# Reading a nanobody's interface with ribosomal protein bS18

The target is the bacterial small ribosomal subunit protein bS18.

Target sequence: MREFEGEGRGFGGSERGGRRRAKSLPADQFIDYKDAEFLKKFVTEQGRMLPQRLTGASAMQQREIKRAVRRARVLGLLP

Starting nanobody (VHH), numbered sequentially along the chain: DVQLVESGGGLVQAGGSLRLSCAASGFTFSNSVMYWGRQAPGKGREWVSGIEPDGSITAYASSVKGRFTISRDNAKNTLYLQMNNLKPEDTALYYCAKLDDDEPDLGDYWGQGTQVTVSS

Here is the predicted structure of the unmutated complex.
């Protein structure tokens, strides 16, 4: 069994694959700061944003997710 | 260019009320998520309350829920915090903040703060 490189559990990939990359997010993926269940997939239990290689997001998408997570927290939608 | 100027702090007895104001300029206030934070002596910064651009979502720290009310007037570019039933534990420097959606790694924008002191 191989360990993951990253900090959290993202979408895609095998649970036991240590160096596997997450599959890319669809280019048209809607990123909604009000959708806490979606956003939780991109943060660790301690609230740190997962690195881009583990999220499978493009650079633009990664920024959008970070923006959404921070907004959601300030508005009490995420812990 | 972003400026946030808080006012309305002061000395008040426990159980009293204060209304804080934050005058905002240098950005499109009506498009911005805004929030209040506070810092008590010898403590780190604590998030108090946040509000969506149109005011439709508001949120509060558990320590202030039911006593504090955040609001905004987008026509006047002003953020408010109504603080009721104040407790000595609410003593802190209160500051207004603008969430920086565009450059989150640079941190948010903060005012200089207004002091609130609640005596027993």
């Amino acid at each position: 069994m191989r360990e993951f490189e990253g900090e959290g559990r993202g979408f895609g990939g095998s649970e036991r694959g240590g160096r596997r990359r997450a599959k890319s997010l669809p280019a048209d993926q809607f990123i909604d700061y009000k959708d806490a269940e979606f956003l939780k997939k991109f943060v660790t239990e301690q609230g740190r944003m997962l690195p881009q290689r583990l999220t499978g997001a493009s650079a633009m998408q990664q920024r959008e997710i970070k923006r959404a997570v921070r907004r959601a927290r300030v508005l009490g939608l995420l812990p | 260019d972003v400026q946030l100027v808080e006012s309305g702090g002061g000395l008040v007895q426990a159980g009293g009320s204060l209304r804080l104001s934050c005058a905002a300029s240098g950005f499109t206030f009506s498009n911005s998520v805004m929030y209040w934070g506070r810092q008590a002596p010898g403590k780190g910064r604590e998030w108090v309350s946040g509000i969506e651009p149109d005011g439709s979502i508001t949120a509060y720290a558990s320590s202030v829920k039911g006593r504090f009310t955040i609001s905004r007037d987008n026509a006047k570019n002003t953020l408010y915090l109504q603080m009721n039933n104040l407790k000595p534990e609410d003593t802190a420097l209160y500051y207004c903040a603008k969430l920086d959606d565009d450059e989150p790694d640079l941190g948010d924008y903060w005012g200089q703060g207004t002091q609130v002191t609640v005596s027993s």

All structures and changes in binding here come from prediction, not measurement.

## CDR1 and CDR2 around target Val74 and Leu75

Problem: The binder's Val33, in CDR1, rests against target Arg71, Val74 and Leu75, while its Ile57, in CDR2, touches target Leu75. What does V33L+I57H do?

Solution: The variant comes out level in the prediction, so the starting design remains the template, the best design so far and the base for the next variant. Leu33 loses target Val74, while His57 keeps its contact with target Leu75 and hydrogen-bonds to that residue's backbone. The loss and gain may cancel.

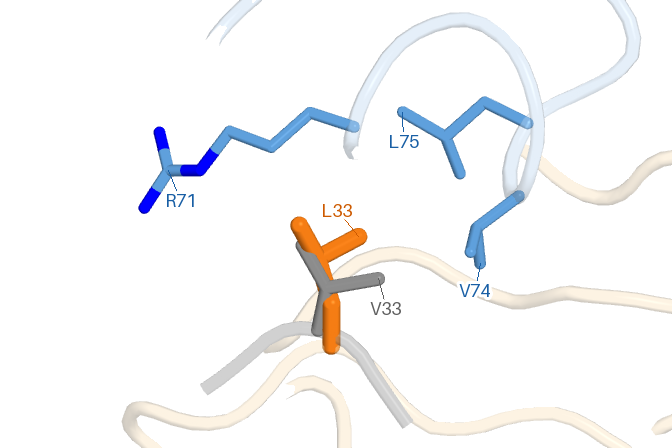
V33L beside target Arg71, Val74 and Leu75, with the old side chain in gray, the new one in orange and target residues in blue. Only one of the repeated predictions is pictured each time, with dashes for its possible hydrogen bonds; only those that persist from model to model count as bonds in the text.

Problem: Glu52 in CDR2 hydrogen-bonds to target Tyr33 and lies against target Leu75. How does E52W fare?

Solution: It comes out behind, with no reliable placement on the target. Tryptophan is bulky and lacks the carboxylate, so it probably cannot reproduce the hydrogen bond.

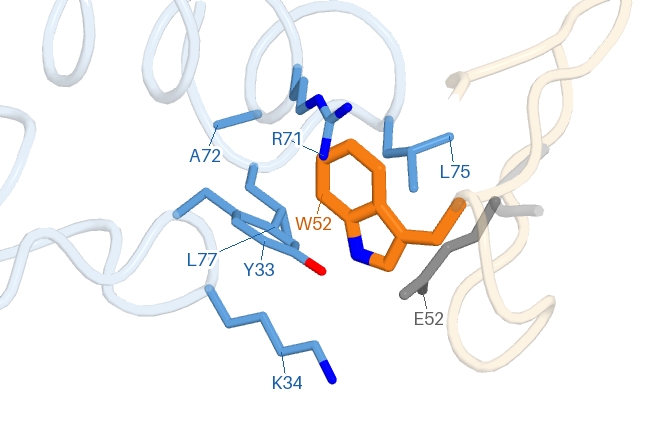
E52W among target Tyr33, Lys34, Arg71, Ala72, Leu75 and Leu77.

Problem: Gly50 in CDR2 only grazes target Val74 and Leu75. What happens when G50Q gives it a side chain?

Solution: The prediction puts this variant far behind and cannot place it with confidence. Glycine likely leaves room that the target's two hydrophobic side chains need to approach.

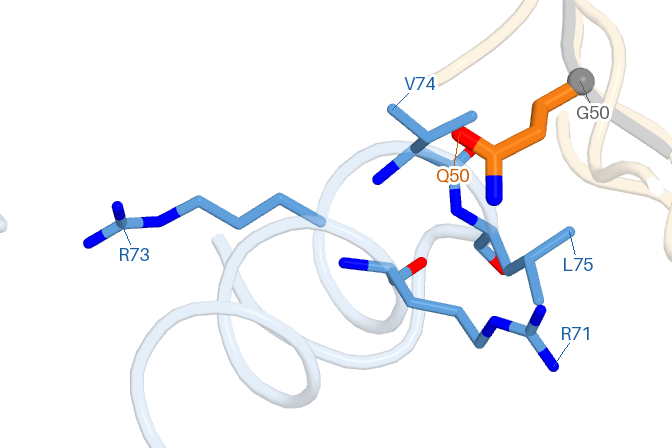
G50Q overlaid on the template's pose, near target Arg71, Arg73, Val74 and Leu75.

Problem: Tyr35 in CDR1 sits against target Val74, and Ala59 in CDR2 against target Leu75. Where does Y35E+A59V land?

Solution: It lands far behind, and its pose is uncertain. A charge beside target Val74 could be costly, and the added valine could crowd target Leu75, but the effects cannot be separated.

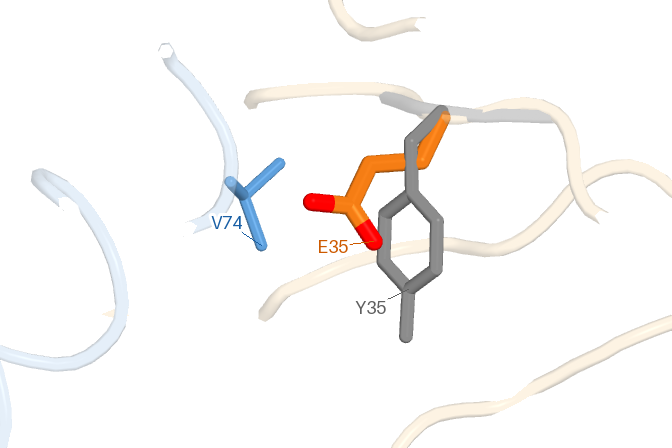
Y35E overlaid on the template's pose, beside target Val74.

Problem: What about Y35Q, which replaces the binder's ring at target Val74 with a neutral amide?

Solution: This variant comes out behind, without a dependable pose. A flexible, polar side chain is probably a poorer partner for valine than a flat aromatic face.

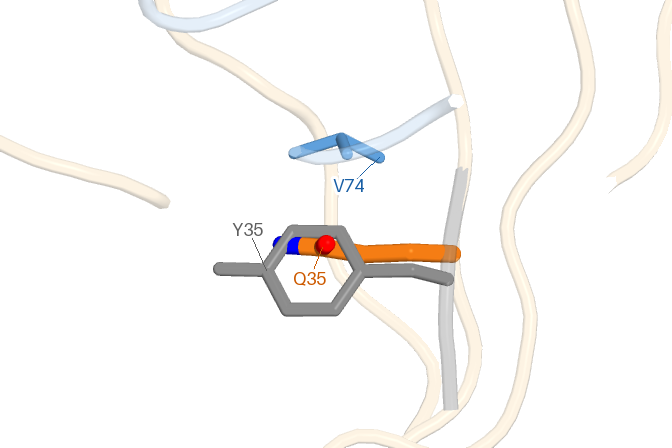
Y35Q beside target Val74.

Problem: Y35I+D108W puts an aliphatic residue opposite target Val74 and replaces Asp108 in CDR3, which forms a salt bridge with target Arg70. How does the pair compare?

Solution: It falls behind the template, with no trustworthy pose to inspect. Losing the ring, losing the salt bridge or both could be responsible.

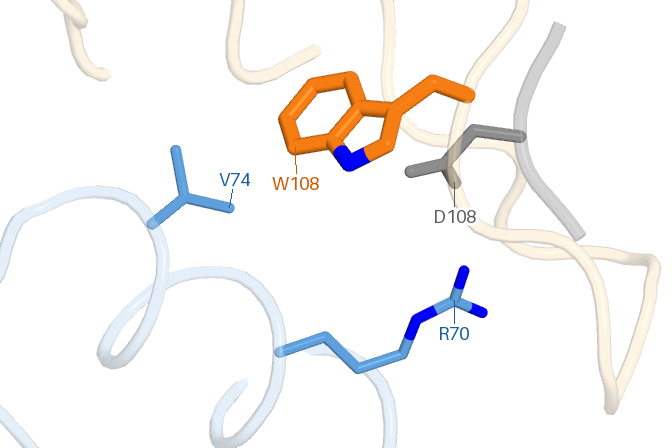
D108W near target Arg70 and Val74.

## CDR3 and the target's basic helix

Problem: In CDR3, Pro104 lies against target Lys66 and Arg70, and Asp105 forms a salt bridge with that lysine. What follows from P104Q+D105W?

Solution: Predicted binding is about unchanged, and the template stays. Gln104 makes no lasting contact, Trp105 leans on target Arg70, and the binder's Ile57 leaves target Leu75. The binder's Glu103 gains a salt bridge with target Arg63, which may offset the one lost.

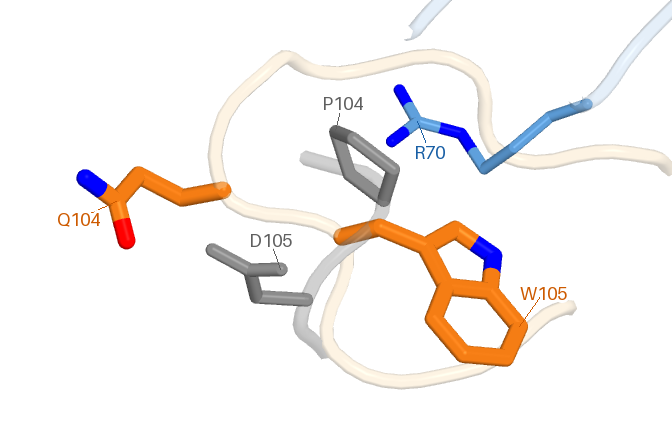
P104Q+D105W near target Arg70, with the old binder overlaid on the new pose.

Problem: Gly107 in CDR3 has no consistent contact with the target. Does G107P make a difference?

Solution: It comes out ahead in the prediction and becomes the template. Pro107 only brushes target Arg70, but the loop's contacts shift. The binder's Asp102 gains a backbone hydrogen bond with target Arg63, and its Pro104 trades packing against target Arg70 for Arg63 and Arg67. Binder Ile57 and Asp101 lose their packing against target Leu75 and Arg67, respectively. Proline restricts the backbone, so it may hold CDR3 in a shape that suits the helix.

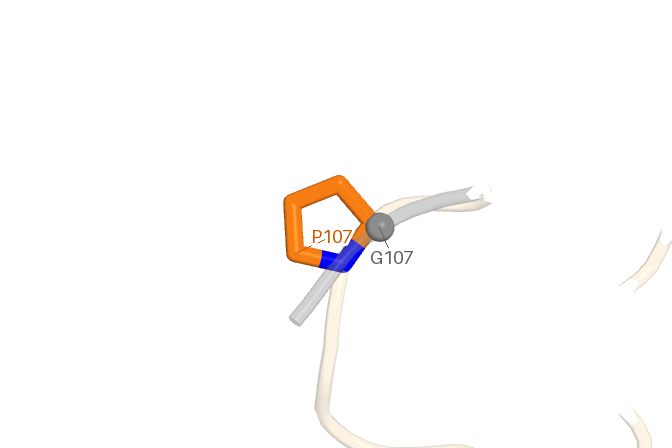
G107P, with no target residue near enough to draw.

Problem: The binder's Leu106 makes a backbone hydrogen bond with target Arg70, which the adjacent Pro107 lightly touches. What does L106I+P107T do?

Solution: The pair comes out behind. Neither new residue holds a target contact. Although binder Ile57 and Asp101 regain their packing, Pro104 loses its contact with target Arg63 and its backbone bond with target Arg70, and Asp105 loses a salt bridge to target Arg63. Two β-branched residues, with the proline gone, plausibly favor a different loop shape.

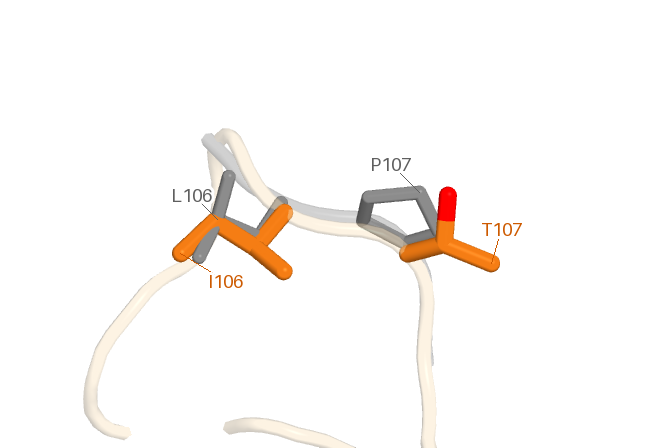
L106I+P107T, with no target residue near enough to draw.

## The binder's side of target Val74

Problem: Binder Tyr35 still meets target Val74, while Ile57 in CDR2 now only skims target Lys34 and Leu75. How does Y35Q+I57P fare?

Solution: The variant trails far behind and has no convincing pose. Y35Q alone is already unfavorable on the starting design, and proline may add to the cost by distorting the CDR2 backbone.

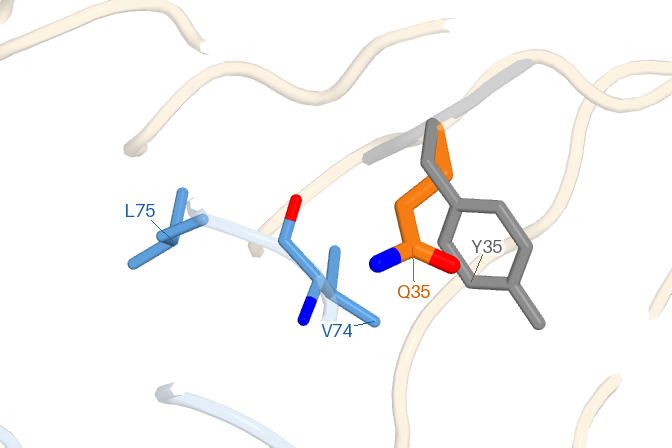
Y35Q overlaid on the template's pose, near target Val74 and Leu75.

Problem: Y35F removes the hydroxyl from the binder's ring at target Val74. What is the effect?

Solution: The prediction is about even, so the template keeps Tyr35. Phe35 holds the same contact, although binder Asp102 loses its backbone bond with target Arg63. The ring appears to matter more than the hydroxyl.

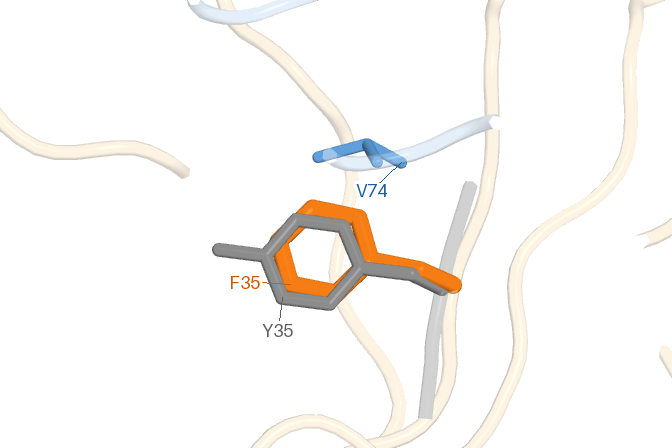
Y35F beside target Val74.

## The acidic stretch of CDR3

Problem: The binder's Asp101 has a salt bridge with target Arg71 and a backbone hydrogen bond with target Arg67. Where does D101M land?

Solution: It ties with the template and is not carried forward. Met101 keeps the backbone bond and lies along both arginines. Arginine has a hydrocarbon stem as well as a charged tip, so packing may compensate for the missing bridge.

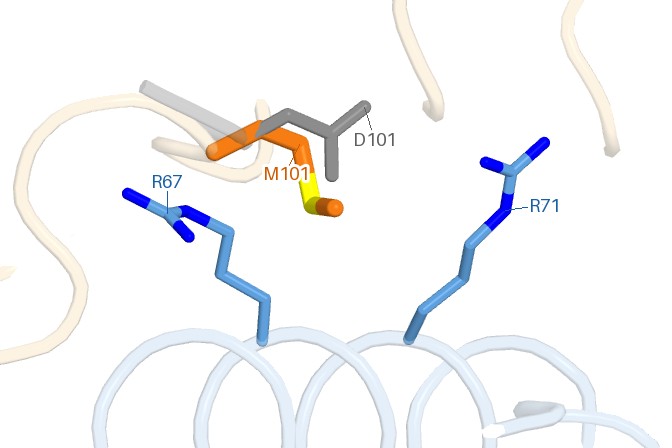
D101M with target Arg67 and Arg71.

Problem: In CDR3, Asp100 makes slight contact with target Arg70, and Glu103 has a backbone hydrogen bond with it. What comes of D100Q+E103D?

Solution: This variant moves ahead in the prediction, and both substitutions enter the template. Gln100 still just grazes target Arg70, while Asp103 forms a salt bridge with target Arg63. Binder Asp102 switches its backbone bond from target Arg63 to Arg67, and binder Pro104 adds one with target Lys66. The shorter acid may seat the loop better, though neither substitution is tested alone.

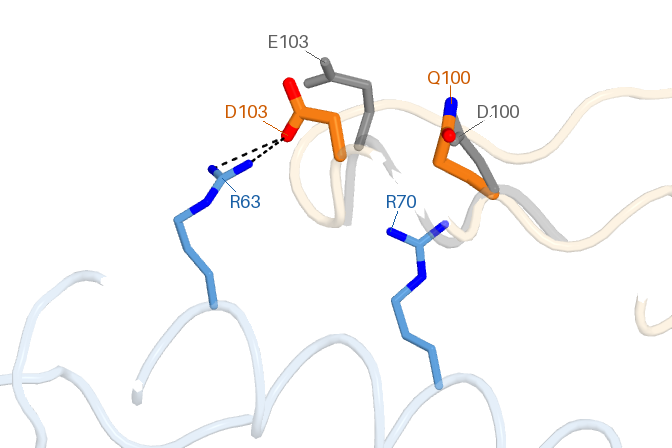
D100Q+E103D with target Arg63 and Arg70.

## The hydrophobic patch and its surroundings

Problem: What does Y35I do by itself, exchanging the binder's ring at target Val74 for a branched hydrocarbon?

Solution: It comes out far behind. Ile35 still touches target Val74, but binder Val33 loses that contact and framework Trp47 loses its hydrogen bond to the same valine's backbone. Binder Glu52 also stops packing against target Tyr33, while Gln100 in CDR3 gains a backbone bond with target Arg70. Hydrophobicity alone seems insufficient, and the ring's shape may support the surrounding contacts.

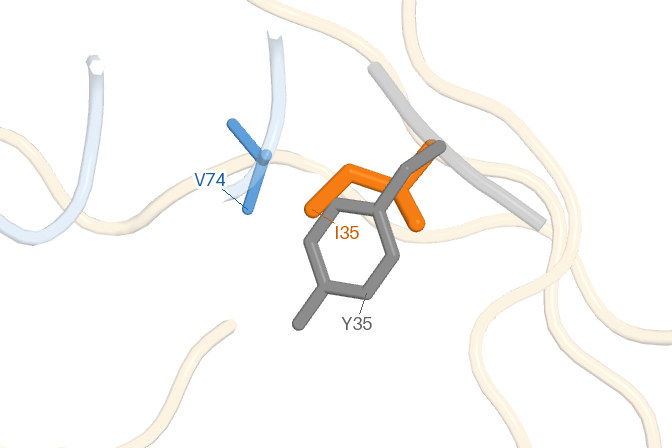
Y35I beside target Val74.

Problem: Binder Val33 touches target Arg71, Val74 and Leu75, whereas Asp54 in CDR2 has no regular partner on the target. How does V33L+D54S compare?

Solution: The prediction places it behind. Leu33 keeps valine's partners, and Ser54 stays out of steady contact. Target Arg71 moves its salt bridge from binder Glu52 to Asp101, and Glu52 loses its packing against target Tyr33. That disturbance may be the cost, but V33L also appears in a level variant, so leucine cannot simply take the blame.

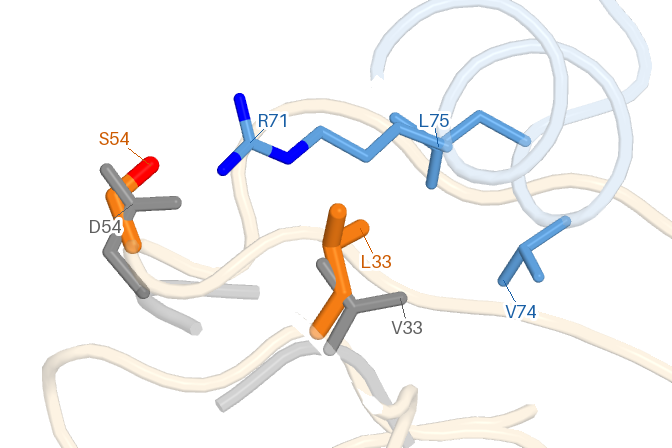
V33L+D54S with target Arg71, Val74 and Leu75.

Problem: Binder Gly50 skims target Val74 and Leu75. Binder Pro104 nestles against target Arg63, Lys66 and Arg67, with backbone bonds to Lys66 and Arg70. What happens with G50W+P104Y?

Solution: The variant drops far behind, and its placement is unreliable. Crowding at position 50 would agree with G50Q, although replacing the well-connected proline could also contribute.

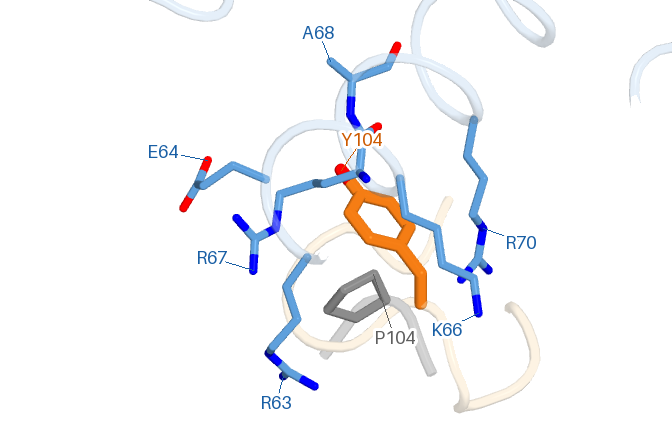
P104Y overlaid on the template's pose, among target Arg63, Glu64, Lys66, Arg67, Ala68 and Arg70.

Problem: The binder's Tyr35 and Ala59 rest on target Val74 and Leu75, respectively. What does Y35F+A59G do?

Solution: It comes out ahead in the prediction and becomes the template. Phe35 stays on target Val74, Gly59 lightly touches target Leu75 and Gly76, and binder Ile57 now packs against target Lys34. Y35F alone is neutral on an earlier template, which points toward A59G or the combination. Trimming these side chains may let the surfaces settle together more comfortably.

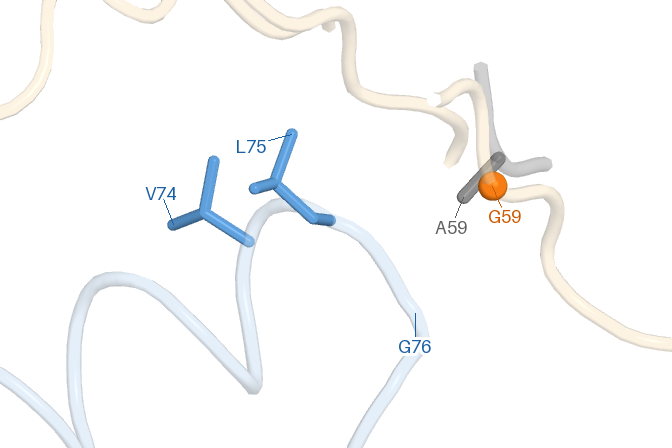
A59G near target Val74, Leu75 and Gly76.

## What bS18 wants from a binder

The best design overall carries Y35F+A59G+D100Q+E103D+G107P. It comes out far ahead of the start in the prediction, with a confidently modelled interface.

Final sequence: DVQLVESGGGLVQAGGSLRLSCAASGFTFSNSVMFWGRQAPGKGREWVSGIEPDGSITGYASSVKGRFTISRDNAKNTLYLQMNNLKPEDTALYYCAKLQDDDPDLPDYWGQGTQVTVSS

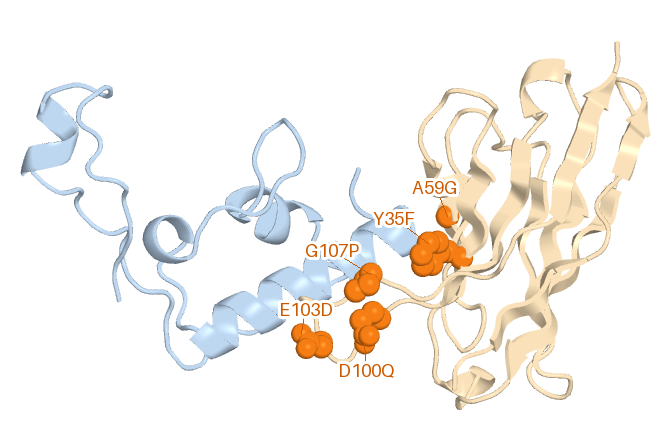
The final complex, with the target in pale blue, the binder in pale orange and side chains that differ from the start as orange spheres.

Around target Val74 and Leu75, the predictions favor a close-fitting hydrophobic surface, built from the binder's Val33, Trp47 and an aromatic ring at position 35. Phenylalanine and tyrosine both serve there, whereas every variant with glutamate, glutamine or isoleucine falls behind. Nearby, the binder does best with glycine at 50, a small residue at 59, and Glu52 reaching target Tyr33 and Arg71.

Along the basic helix, the predictions favor an acidic CDR3 with a constrained backbone. The binder's Asp103, Asp105 and Asp108 together pair with target Arg63, Lys66 and Arg70. Its Leu99 and Pro104 supply packing, Pro104 and Leu106 make backbone hydrogen bonds, and Pro107 probably steadies the loop. Not every acid is needed, since methionine does about as well at binder position 101.

In these predictions, the changes to avoid in the binder are removing the ring at 35, adding bulk at 50, putting tryptophan at 52 and replacing the Leu106–Pro107 pair with β-branched residues.